Interviewer: The target is a coil containing protein from unclassified Zobellviridae: MFSKDTNIIRGHSEREVERKVKEFIYVREESRDEEWEAHPEGVQYQPARLFGHKPWFCVVSRVKSDV

The starting binder is a nanobody: EVQLLESGGGEVQPGGSLRLSCAASGFTISDERMSWYRQAPGKQREWVSTIYEDGSTRYAESVKGRFTISRDNAKNTLYLQMSSLRAEDTAVYYCATLKLTRPPGSKLLFKRYWGQGTLVTVKP

Structure prediction before any mutation:
Amino acid sequence: MFSKDTNIIRGHSEREVERKVKEFIYVREESRDEEWEAHPEGVQYQPARLFGHKPWFCVVSRVKSDV
Amino acid sequence: EVQLLESGGGEVQPGGSLRLSCAASGFTISDERMSWYRQAPGKQREWVSTIYEDGSTRYAESVKGRFTISRDNAKNTLYLQMSSLRAEDTAVYYCATLKLTRPPGSKLLFKRYWGQGTLVTVKP
Repeated sequence: MFSKDTNIIRGHSEREVERKVKEFIYVREESRDEEWEAHPEGVQYQPARLFGHKPWFCVVSRVKSDV
Repeated sequence: EVQLLESGGGEVQPGGSLRLSCAASGFTISDERMSWYRQAPGKQREWVSTIYEDGSTRYAESVKGRFTISRDNAKNTLYLQMSSLRAEDTAVYYCATLKLTRPPGSKLLFKRYWGQGTLVTVKP
């Protein structure tokens, strides 16, 4: 969340992360003309420490131009 | 397996019209957000338009009022009606969708599918 080229999308379930990742990617394309992709590890589970309990996550990164 | 196939490109005069088609297979297009993109030679690919699952639409400012995205769910086909075409609309046009997939034995993955593109040339 704190890098202009990488973000971690977290949620309470796989479905919540799916929705959030799709929304993030489409909003960035439509509002900023930025292409983003999800990392090949996909939606993953890692127990959250304290507060929020959002153990599901997906990492997304901005696609860089070839030229 | 998911496939997208664009057609309908060609040469047109300025002010002319074209309708692009994107035949989809391997999924139901009304279940996904469907988008058009374009790429002119030497430029970055740019977003053109999206139709959402509920049928609502969005457009880039450069095409608003001139292009209309639509779909025919019975034919599983996405369309882009282009009118009032200008030289700067010359590009290869792509349809695309972002899907969540679960290949056998794999984790849930996000994959963006692209067609091969169809060329639109607006003569100077």

What is the site like?

Designer: It is largely acidic. A helical stretch of the target, from E14 to E30, includes V21, I25 and Y26, while strand residues W36 and A38 and nearby loops supply more surface. Numbering is sequential along each chain, not an antibody scheme. All structures and binding effects here are computed estimates that await experimental testing.

Interviewer: Taking the best design so far as the parent each time, what does F110W in CDR3 do?

Designer: It underperforms the start in silico. The ring grows larger, but neither design has a reliable pose, so contacts cannot explain why.

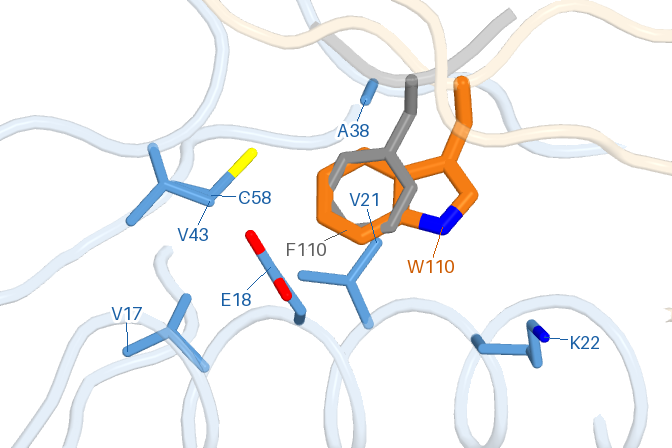
F110W near target V21 and A38, with the old side chain gray, the new one orange and target residues blue. Each close-up shows one of several predicted models, with close polar atoms joined by dashes; only those that persist from model to model count as bonds in the text.

Interviewer: And T97S, also in CDR3?

Designer: This mutant underperforms too. Serine keeps the hydroxyl and drops a methyl group, but the binder's placement remains too uncertain to interpret.

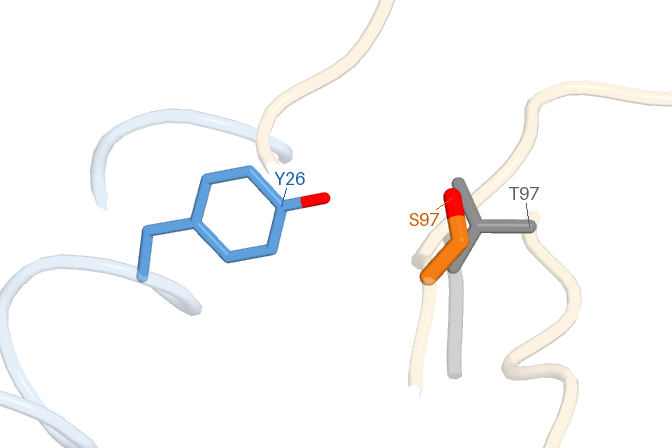
T97S shown with target Y26.

Interviewer: What about F110I?

Designer: It outperforms the start and becomes the parent. The binder now has a defined pose, with I110 against target V21 and A38. This small hydrophobic patch seems to suit a branched aliphatic side chain better than either aromatic ring.

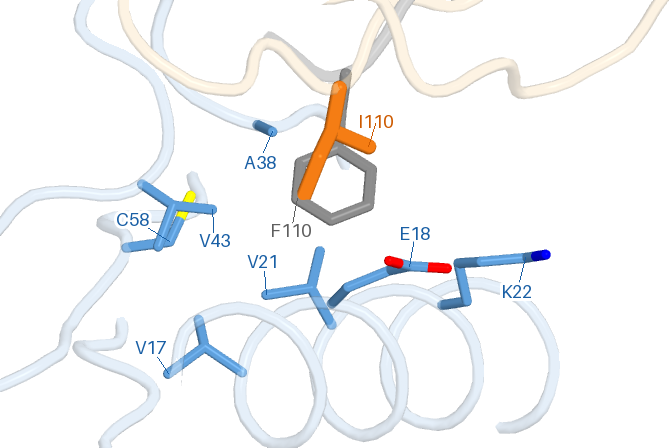
F110I among target V21, K22, A38 and V43.

Interviewer: How does I110T compare?

Designer: It underperforms by a wide margin. Threonine is also branched, but smaller and polar, and the pose becomes uncertain. Covering target V21 and A38 probably takes isoleucine's extra nonpolar surface.

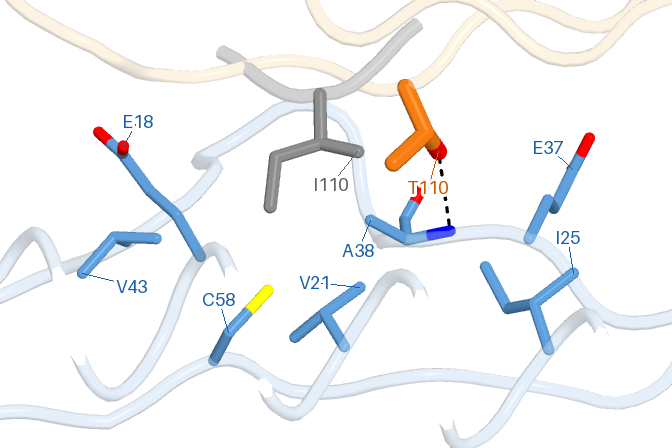
I110T with target V21, I25 and A38.

Interviewer: Elsewhere in CDR3, what does K107N do?

Designer: It far outperforms the parent in silico and is carried forward. Lysine only grazes target E41, V43 and Q44. Asparagine hydrogen-bonds to the E41 backbone and rests against V43, suggesting that a short amide fits this target loop better.

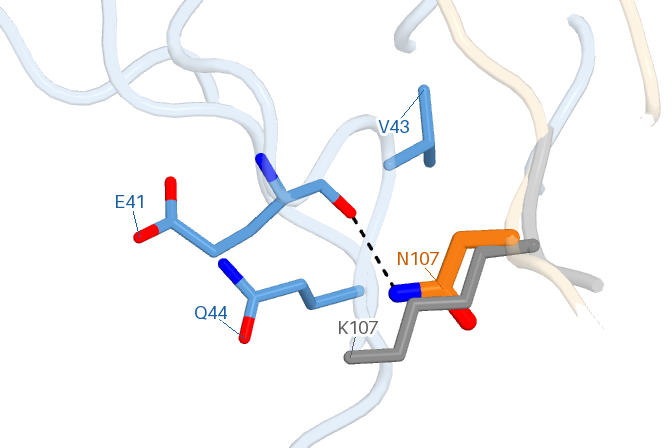
K107N beside target E41, V43 and Q44.

Interviewer: And next door, L108F?

Designer: That change underperforms. Leucine lies against target E14, E18 and V43, with a backbone-to-backbone hydrogen bond to V43. Phenylalanine keeps all but the E18 contact, and binder R102 loses its salt bridge to target E14. The ring may disturb the loop's fit against the helix.

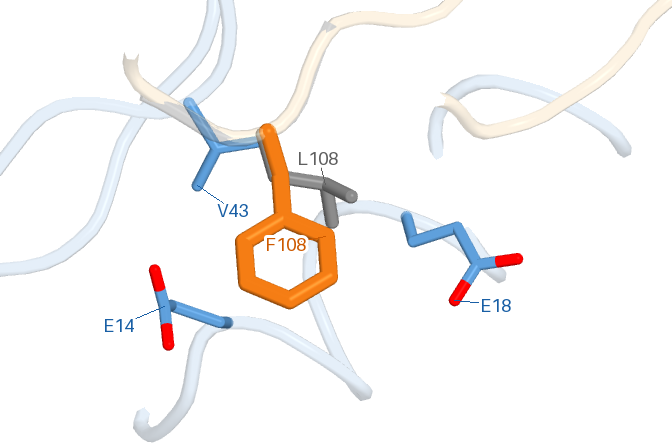
L108F with target E14, E18 and V43.

Interviewer: What happens with N107D?

Designer: The mutant underperforms heavily. The hydrogen bond to the target's E41 backbone disappears, leaving glancing contacts. Aspartate is similar in size to asparagine, but its charged side chain cannot donate a hydrogen bond and may be repelled by E41.

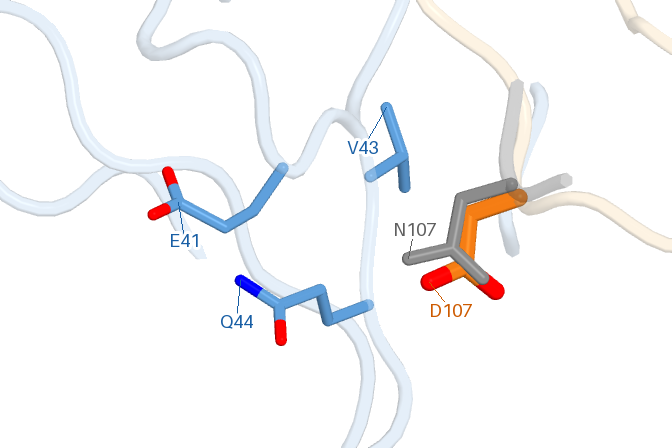
N107D beside target E41, V43 and Q44.

Interviewer: How about R112G, further along CDR3?

Designer: The parent far outperforms it. Arginine forms a salt bridge with target E29 and a hydrogen bond to the target's W36 backbone. Glycine has no side chain for either, and no dependable pose emerges, so R112 looks like an anchor.

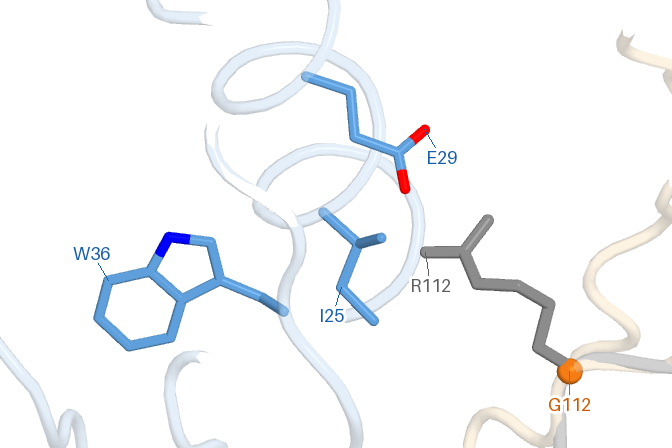
R112G laid onto the parent's pose, with target I25, E29 and W36.

Interviewer: In CDR1, what does S35M do?

Designer: It underperforms in silico. Methionine packs against target Y26, which serine only brushes, and binder T50 gains a hydrogen bond to target E30. These added contacts leave the poorer result unexplained.

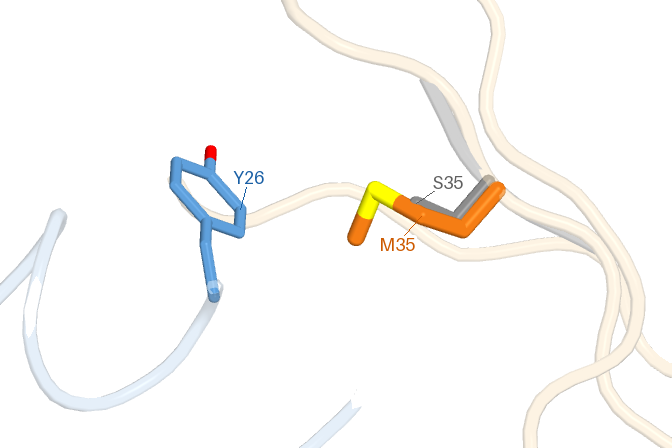
S35M next to target Y26.

Interviewer: And Y52K in CDR2?

Designer: It performs about level with the parent, which stays. Tyrosine hydrogen-bonds to target E30, whereas lysine finds no lasting contact despite its complementary charge. That bond appears dispensable.

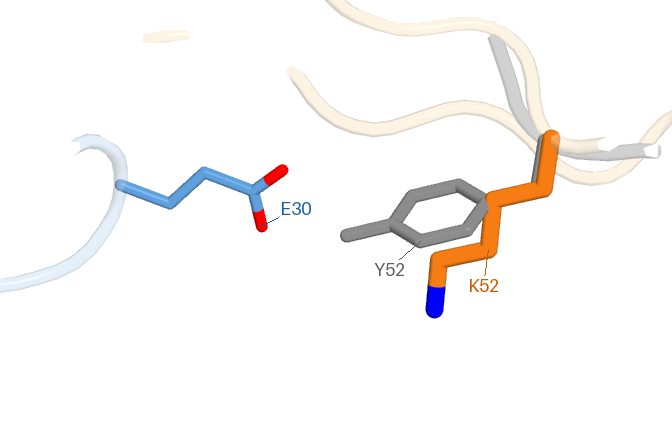
Y52K shown with target E30.

Interviewer: Back in CDR3, what about L109Q?

Designer: The result is essentially a tie, so leucine stays. It skims target P40, E41 and G42, while glutamine hydrogen-bonds to the P40 backbone. The new bond may merely repay the cost of taking the amide out of water.

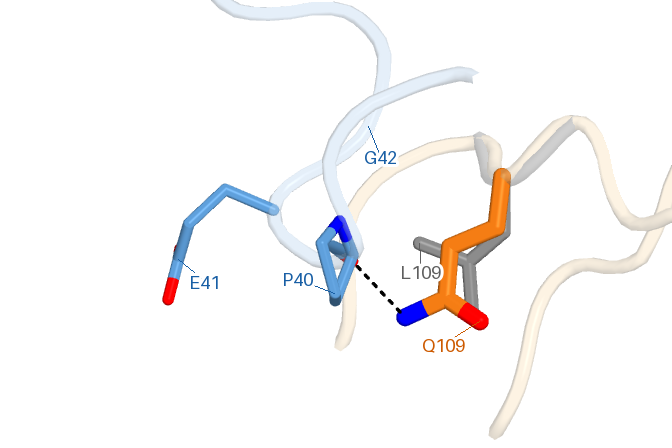
L109Q alongside target P40, E41 and G42.

Interviewer: How does Y52H fare?

Designer: It roughly matches the parent and is not kept. Histidine preserves the hydrogen bond to target E30. Binder S35 and T50 gain hydrogen bonds to target E29, while binder R33 loses its salt bridge to target E23, so the effects may cancel.

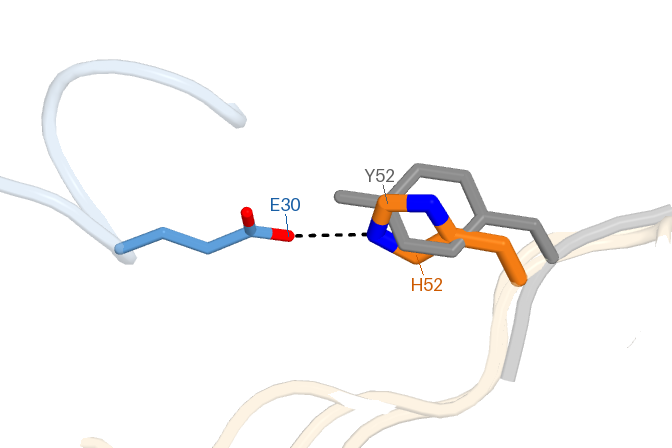
Y52H shown with target E30.

Interviewer: What does L100K do in CDR3?

Designer: It underperforms sharply. Leucine rests on target E18, but with lysine the binder cannot be placed reliably. Although E18 offers an opposite charge, target K22 is nearby and might repel a long, positive side chain.

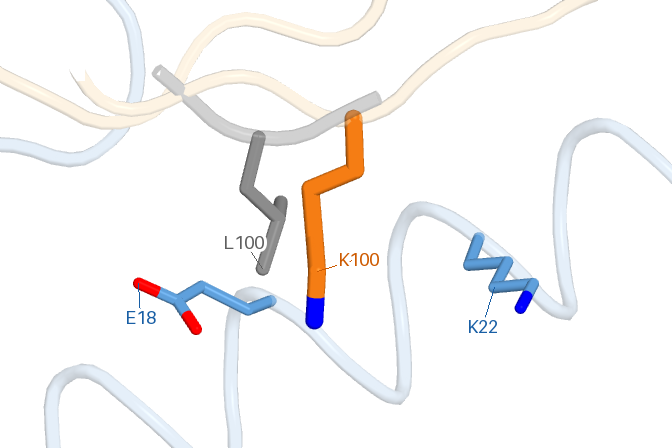
L100K near target E18 and K22.

Interviewer: And L108E?

Designer: In silico, the parent outperforms it. The backbone bond to target V43 survives, but packing against target E14 and V43 is lost, and the new carboxylate sits near target E14 and E18, where repulsion is likely. Binder R33 gains a backbone hydrogen bond to target Y26, while binder R112 loses its bond to target W36.

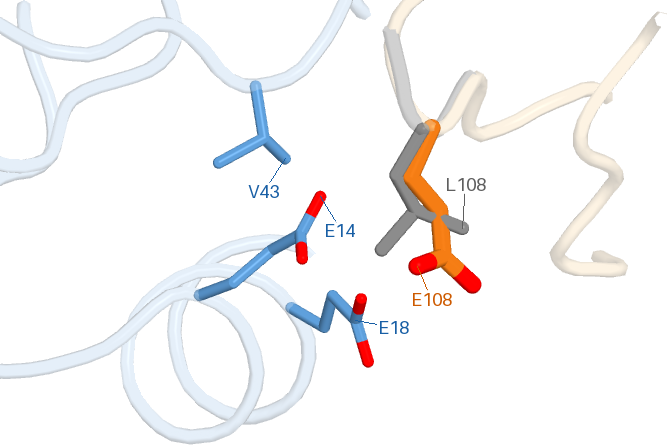
L108E with target E14, E18 and V43.

Interviewer: What about L98F, also in CDR3?

Designer: This mutant underperforms. Both side chains contact target K22, I25 and Y26, and binder I110 gains packing against target V43. However, binder W47 and R112 lose hydrogen bonds to target D33 and W36 respectively, and binder W114 leaves target E35. The bulkier ring may shift the wider interface.

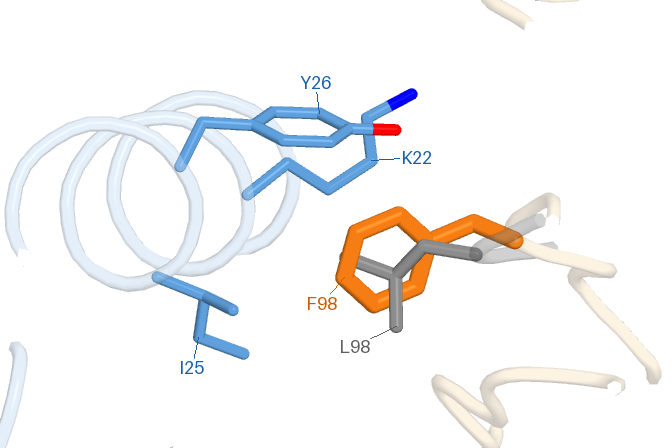
L98F against target K22, I25 and Y26.

Interviewer: How does L100S compare?

Designer: It outperforms the parent in silico and replaces it. Where leucine simply leans on target E18, serine hydrogen-bonds to both E18 and K22. A small hydroxyl can donate and accept, which may suit this charged pair better than leucine or lysine. Binder I110 also gains contact with target K22, though binder N107 loses its packing against target V43.

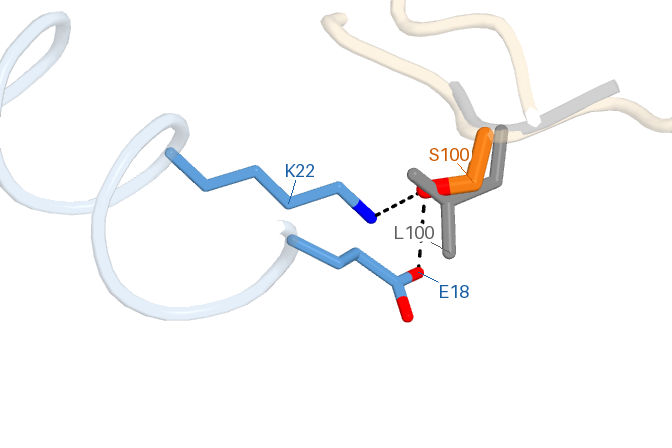
L100S near target E18 and K22.

Interviewer: And L98Y?

Designer: It underperforms the new parent. Tyrosine keeps the contact with target I25 and hydrogen-bonds to the target's W36 backbone, but gives up leucine's packing against K22 and Y26 and its backbone bond to Y26. Binder I110 also loses target A38. As with phenylalanine, a ring here seems to unsettle other contacts.

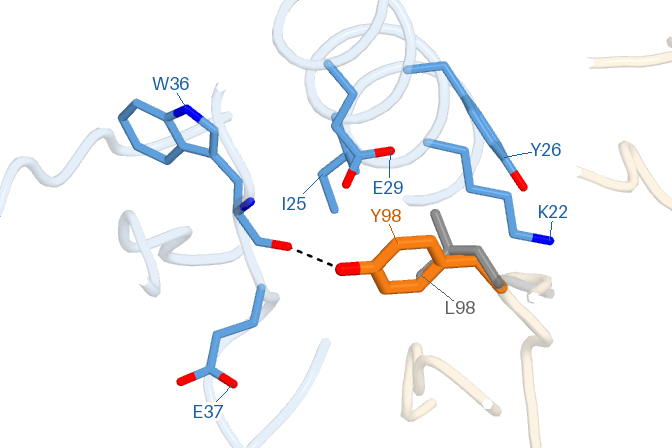
L98Y with target K22, I25, Y26 and W36.

Interviewer: Which design ranks highest overall?

Designer: The one carrying F110I, K107N and L100S, which far outperforms the start in silico and has a confidently predicted interface: EVQLLESGGGEVQPGGSLRLSCAASGFTISDERMSWYRQAPGKQREWVSTIYEDGSTRYAESVKGRFTISRDNAKNTLYLQMSSLRAEDTAVYYCATLKSTRPPGSNLLIKRYWGQGTLVTVKP

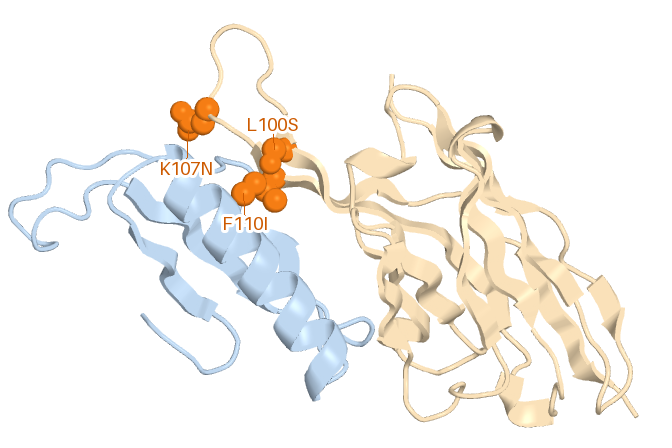
The whole final complex, with the target pale blue, the binder pale orange and side chains that differ from the start as orange spheres.

Interviewer: So what does this target want from a binder?

Designer: The predictions favor aliphatic side chains at three CDR3 positions: L98 against target K22, I25 and Y26, L108 against target E14, E18 and V43, and I110 over target V21 and A38. They favor small, neutral hydrogen-bonding residues at binder positions 100 and 107, with serine meeting target E18 and K22 and asparagine meeting the target's E41 backbone.

Arginines complement the acidic surface. Binder R112 pairs with target E29, and binder R33, R58 and R102 form modelled salt bridges with target E23, E30 and E14 respectively, though no mutant isolates those three. Binder framework residues Y37, R45, W47 and W114 extend the interface, while positions 52 and 109 tolerate the changes tried.

On the binder, the predictions argue against aromatic rings at 98, 108 and 110, negative charge at 107 and 108, lysine at 100 and 107, threonine at 110, methionine at 35 and removing the side chain at 112.